Biochemist: The target is a pyrin domain-containing protein from Salarias fasciatus: MVSKMSSDPEVLLGILDQLLEDDFKRFKFHLSNIGVFEGCRAIPAGQLETLDKPDTARRIHQTYSNHAPELMKLVLEKIGKKHIWDEHTKKAPQPEGKHWKHKLV

The starting nanobody, numbered sequentially along its chain, is: DVQLVESGGGVVQPGGSLRLSCVASGYTIRLKAMGWYRQAPGKEREKVAHINILGDTKYADSAKGRFTISRDESKNTVYLQMNSLRPEDTAAYYCRAVDIFGDEQYWGQGTLVTVSS

Structural biologist: All structures and effects here are computed predictions, with no experimental confirmation.

Biochemist: If I introduce p.Ile100Ala and p.Asp103Glu, does predicted binding go down?

Structural biologist: No, it goes up. In CDR3, Ala100 gives up isoleucine's packing against target Leu71 and Leu74, but keeps target Ile34 and the backbone hydrogen bond to Gly35. The longer Glu103 preserves the salt bridge to target Lys78. Neither change can be credited alone, and both enter the parent sequence.

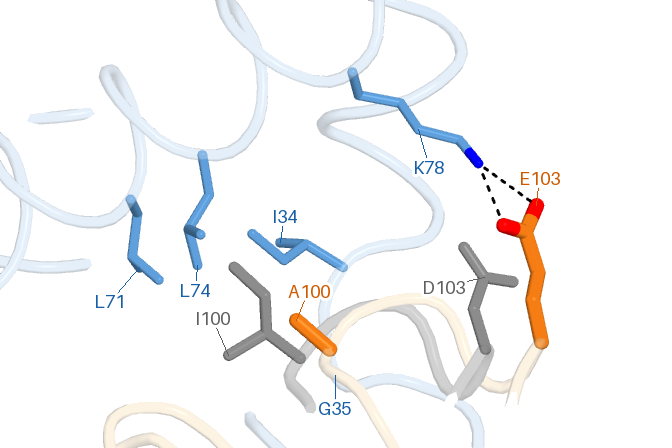
Changes p.Ile100Ala and p.Asp103Glu near target Ile34, Gly35 and Lys78, with old side chains gray, new ones orange and target residues blue. Throughout, dashed lines are the polar contacts of just the one model drawn; the discussion ignores those that don't recur across predictions.

Biochemist: Is the variant with p.Leu54Met and p.Phe101Tyr predicted to bind less well than the parent sequence?

Structural biologist: Yes, less well. In CDR2, Leu54 touches target Cys40, Arg41, Tyr64, His67 and Leu71, while methionine keeps only Tyr64. In CDR3, Tyr101 gains a hydrogen bond to the target's His30 backbone and contact with Asn33, but loses Val75. Reduced hydrophobic packing may outweigh the new bond.

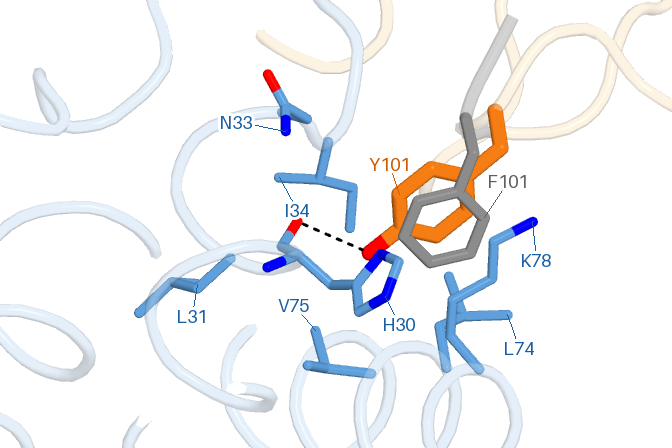
Change p.Phe101Tyr near target His30, Asn33, Ile34 and Val75.

Biochemist: Is the variant with p.Asp56Ser and p.Phe101Glu a stronger predicted binder?

Structural biologist: No, far weaker, with no reliable placement on the target. Serine cannot make CDR2 Asp56's salt bridge to target Arg41. Glutamate puts a charge where Phe101 lies against target His30, Ile34, Val75 and Lys78, a largely nonpolar contact. Either could hurt.

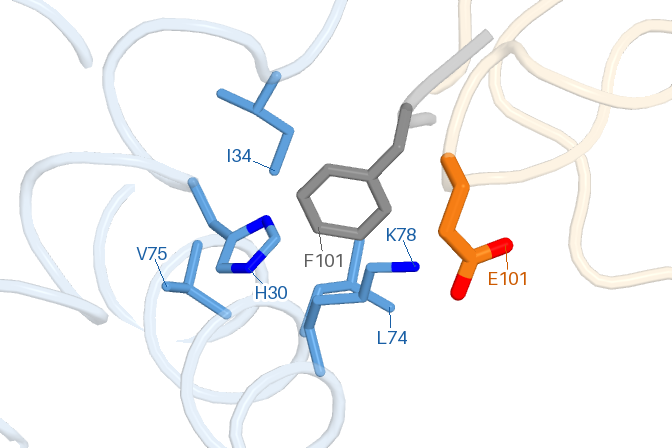
Change p.Phe101Glu, laid onto the earlier pose, near target His30, Ile34, Val75 and Lys78.

Biochemist: Say whether p.Phe101Leu with p.Glu103Arg raises predicted binding.

Structural biologist: It doesn't; it lowers it sharply, leaving the binding mode uncertain. Leucine stays hydrophobic but lacks Phe101's broad ring, and Arg103 replaces the partner of target Lys78 with a like charge, which plausibly repels it.

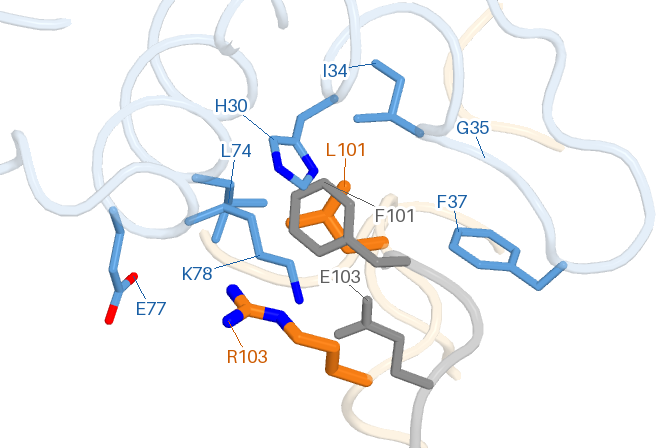
Changes p.Phe101Leu and p.Glu103Arg near target His30, Ile34 and Lys78.

Biochemist: Can you tell me how predicted binding shifts, if at all, with p.Ala33Lys and p.Val98Trp?

Structural biologist: It shifts far downward, and no convincing complex forms. Ala33 in CDR1 and Val98 in CDR3 both rest against target Glu38. Lysine could in principle pair with that acid, but the two bulkier side chains probably crowd this loop.

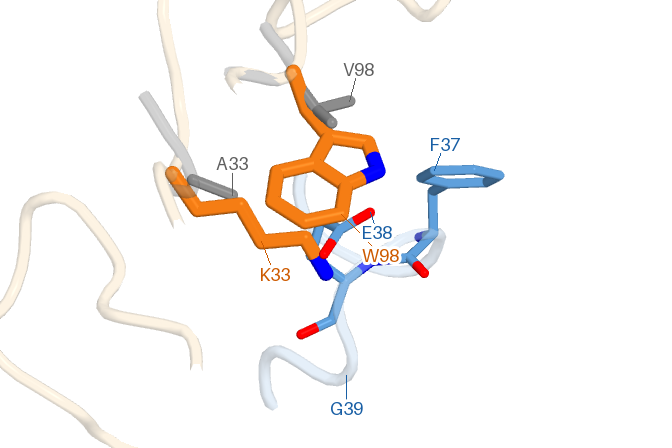
Changes p.Ala33Lys and p.Val98Trp, laid onto the earlier pose, near target Phe37, Glu38 and Gly39.

Biochemist: After p.Ala33Ser, how well is the nanobody expected to bind?

Structural biologist: Probably better than before. Where alanine merely touches target Glu38, serine hydrogen-bonds to it and contacts Phe37. A small hydroxyl seems to suit this spot, even though salt bridges from binder Asp56 to target Arg41 and binder Arg96 to target Glu38 disappear. Ser33 joins the parent sequence.

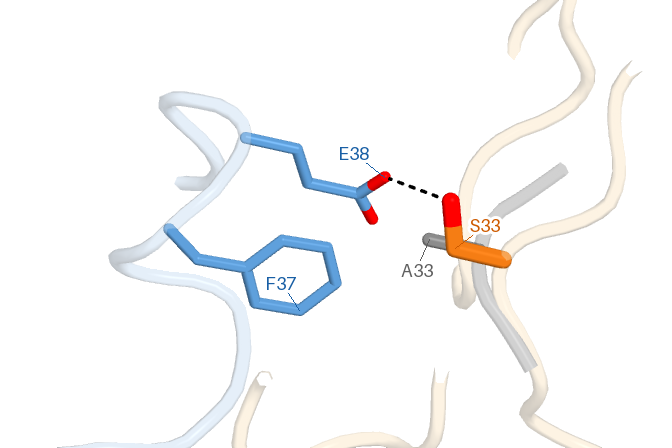
Change p.Ala33Ser beside target Phe37 and Glu38.

Biochemist: If I introduce p.Leu54Ile and p.Phe101Asp, does predicted binding go down?

Structural biologist: Yes, it drops steeply, and the nanobody has no dependable pose. Isoleucine alters the branching of a residue that now touches target His67. Aspartate, short and charged, is unlikely to replace Phe101's packing against target Ile34, Leu74 and Val75, though the effects aren't separated.

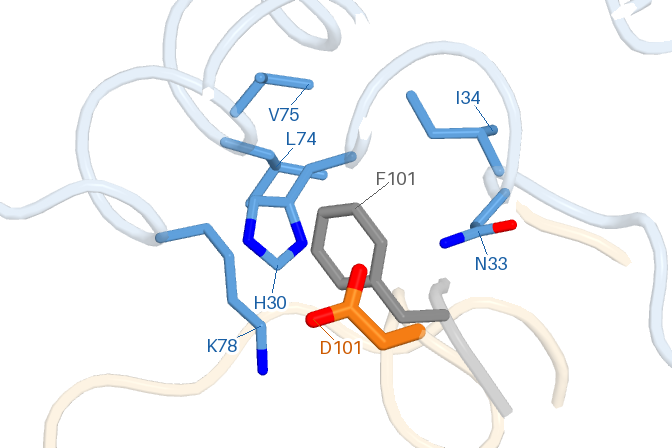
Change p.Phe101Asp, laid onto the earlier pose, near target His30, Ile34, Leu74 and Val75.

Biochemist: Does the p.Phe101Thr variant bind less well in the prediction?

Structural biologist: Yes, much less well, without a credible docking position. This isolates position 101. Threonine is presumably too small and polar to span the target surface the ring covers, from His30 and Ile34 to Leu74, Val75 and Lys78.

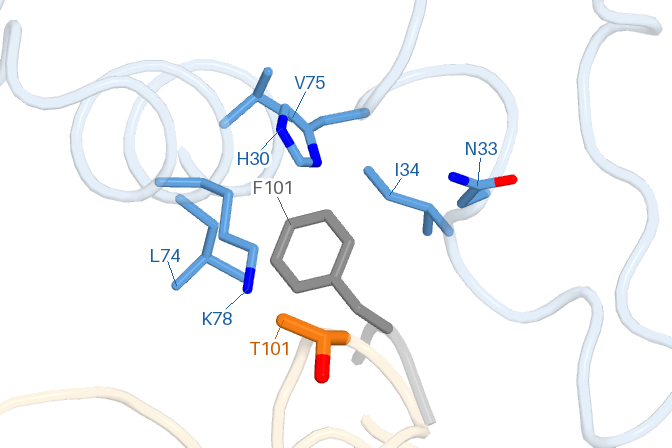
Change p.Phe101Thr, laid onto the earlier pose, near target His30, Ile34, Leu74 and Lys78.

Biochemist: Is the p.Gly102Glu variant a stronger predicted binder?

Structural biologist: No, much weaker. Gly102 in CDR3 only grazes target Phe37. Glutamate gains a salt bridge to target Arg41 and a hydrogen bond to the Gly39 backbone, but the nanobody moves, and binder Ser33 and Asn52 lose their hold on target Glu38. The new bonds apparently cost a better overall fit.

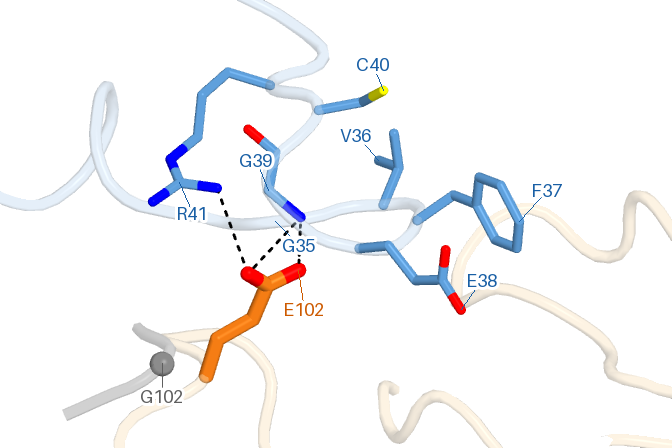
Change p.Gly102Glu near target Phe37, Gly39 and Arg41.

Biochemist: Say whether p.Ala100Ile raises predicted binding.

Structural biologist: It doesn't; binding is about flat. The restored isoleucine packs against target Ile34 and Leu74, but the backbone bond to target Gly35 goes, as does binder His50's hydrogen bond to target Glu38. Gains and losses may cancel, and Ala100 stays.

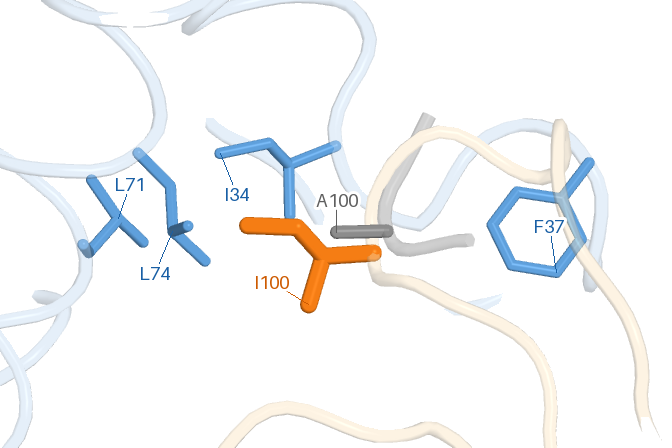
Change p.Ala100Ile near target Ile34, Leu71 and Leu74.

Biochemist: How does predicted binding shift, if at all, with p.His50Thr?

Structural biologist: It shifts downward. His50 in CDR2 packs against target Glu38 and hydrogen-bonds to it, whereas the shorter threonine hardly reaches. Binder Ser33 and Asn52 also lose their Glu38 contacts, suggesting that histidine supports the whole cluster.

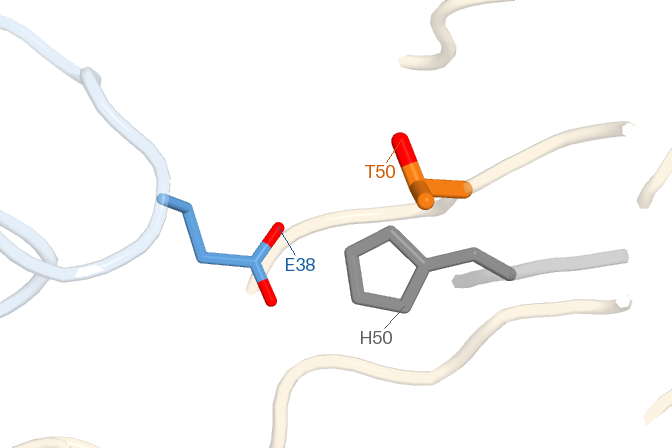
Change p.His50Thr beside target Glu38.

Biochemist: After p.Leu31Phe and p.Ala100Leu, how well is it expected to bind?

Structural biologist: Probably far less well than before, with no trustworthy pose. Leu31 in CDR1 sits against target Glu70, Leu71 and Leu74, and Ala100 bonds to the target's Gly35 backbone. Enlarging both may overfill the interface, although position 100 does tolerate isoleucine.

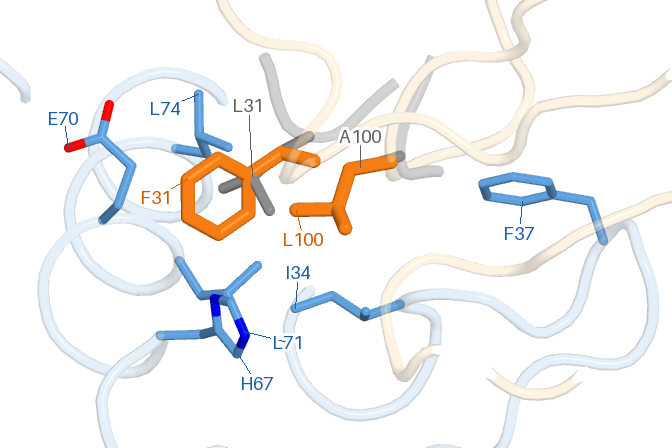
Changes p.Leu31Phe and p.Ala100Leu near target Ile34, Glu70, Leu71 and Leu74.

Biochemist: If I introduce p.Arg30Met and p.Asn52Ala, does predicted binding go down?

Structural biologist: No, it goes up. In CDR1, Met30 gives up arginine's salt bridge to target Glu70 but packs against both Glu70 and His67. In CDR2, Ala52 retreats from target Glu38 and Cys40. Binder Leu31 now reaches target Tyr64, and framework Glu73 hydrogen-bonds to target His67. Closer seating on this helix may explain the gain, and the parent sequence takes both changes.

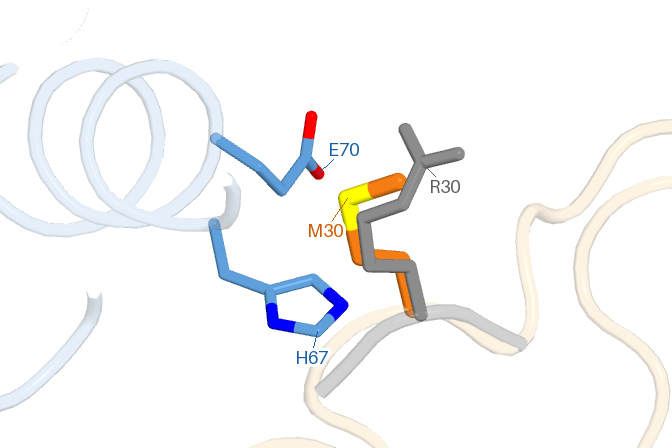
Change p.Arg30Met near target His67 and Glu70, with the old binder laid onto the new pose.

Biochemist: Is the p.Phe101Ser variant predicted to bind less well than the parent sequence?

Structural biologist: Yes, far less well, and its placement is unresolved. Like threonine, serine probably cannot replace the ring's packing, here against target His30, Ile34 and Lys78.

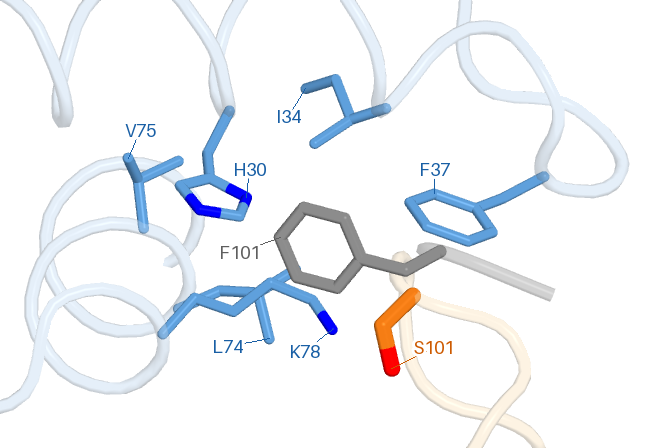
Change p.Phe101Ser near target His30, Ile34 and Lys78.

Biochemist: Is the variant with p.Thr28Ser and p.Ile53Leu a stronger predicted binder?

Structural biologist: No, weaker. Thr28 in CDR1 brushes target Glu70, while serine makes no lasting contact. Leu53 in CDR2 keeps isoleucine's packing against target Ile34 and its backbone hydrogen bond to Glu38. Binder Glu73 stops packing against target His67, but these small differences don't clearly explain the decline.

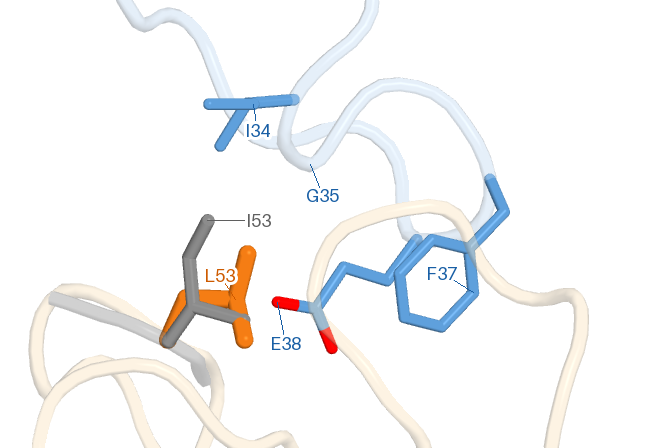
Change p.Ile53Leu near target Ile34, Gly35, Phe37 and Glu38.

Biochemist: Say whether p.Leu31Phe with p.Ile53Leu raises predicted binding.

Structural biologist: It doesn't; it lowers it greatly. Phe31 touches the same target residues as leucine, Tyr64, His67, Glu70, Leu71 and Leu74, and Leu53 adds Gly35, Phe37 and Glu38. Yet binder Ala100 loses target Ile34, and binder Glu73 its packing against His67. The larger ring may wedge the surfaces apart.

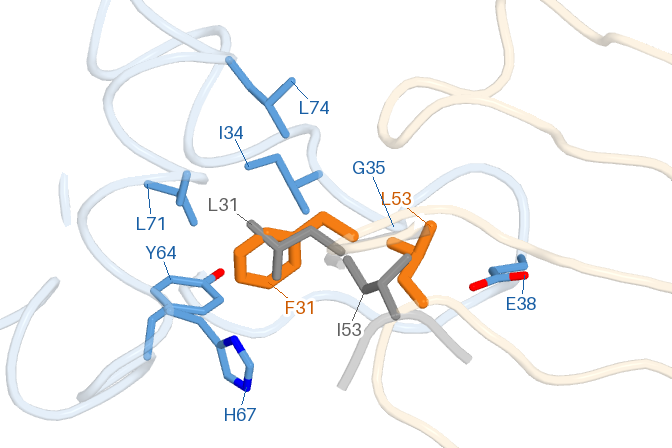
Changes p.Leu31Phe and p.Ile53Leu near target Ile34, Glu38, Tyr64 and Leu71.

Biochemist: How does predicted binding shift, if at all, with p.Ile53Leu alone?

Structural biologist: It doesn't shift appreciably, so Ile53 stays. Leucine trades packing against target Ile34 for Phe37 and Glu38, keeping the backbone hydrogen bond. This points to Ser28 and Phe31, alone or combined with Leu53, as the causes of the previous two declines.

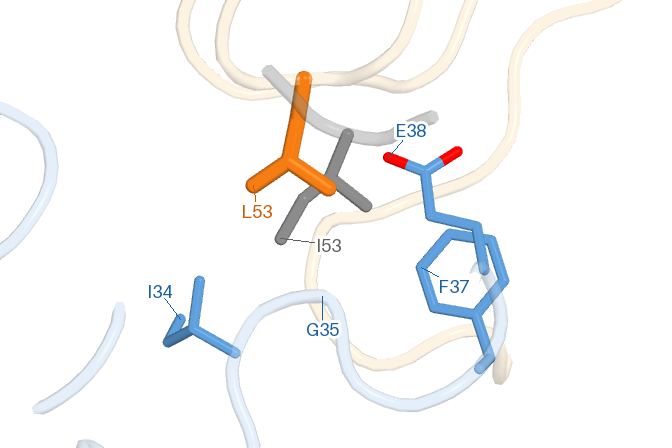
Change p.Ile53Leu on its own near target Ile34, Phe37 and Glu38.

Biochemist: Which design comes out best overall?

Structural biologist: The one carrying p.Arg30Met, p.Ala33Ser, p.Asn52Ala, p.Ile100Ala and p.Asp103Glu: DVQLVESGGGVVQPGGSLRLSCVASGYTIMLKSMGWYRQAPGKEREKVAHIAILGDTKYADSAKGRFTISRDESKNTVYLQMNSLRPEDTAAYYCRAVDAFGEEQYWGQGTLVTVSS

It is predicted to bind far better than the starting nanobody, with moderate confidence in its interface.

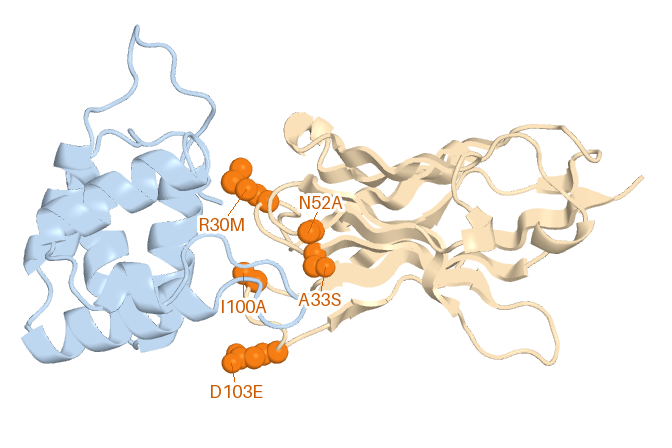
The final complex, with the target pale blue, the binder pale orange and side chains that differ from the start as orange spheres.

Biochemist: What does this target want from a binder?

Structural biologist: The predictions favor phenylalanine at binder position 101, against target His30, Ile34 and Lys78, with an acid at 103 to pair with that lysine. Along the target helix carrying His67 to Leu74, they favor flexible nonpolar side chains, Met30 and Leu31, supported by framework Glu73. Target Glu38 is best met by hydrogen bonds from the binder's small Ser33, its longer His50 and the backbone at 53. Binder position 53 accepts isoleucine or leucine, and 100 accepts alanine or isoleucine.

The predictions disfavor small polar residues at binder position 101, shortening His50 to threonine and replacing Gly102 with glutamate. On the evidence of paired changes only, they also disfavor extra bulk at 31, 33 or 98, serine at 28, an acid at 101 and a positive charge at 103. Overall, they favor a close fit over additional salt bridges.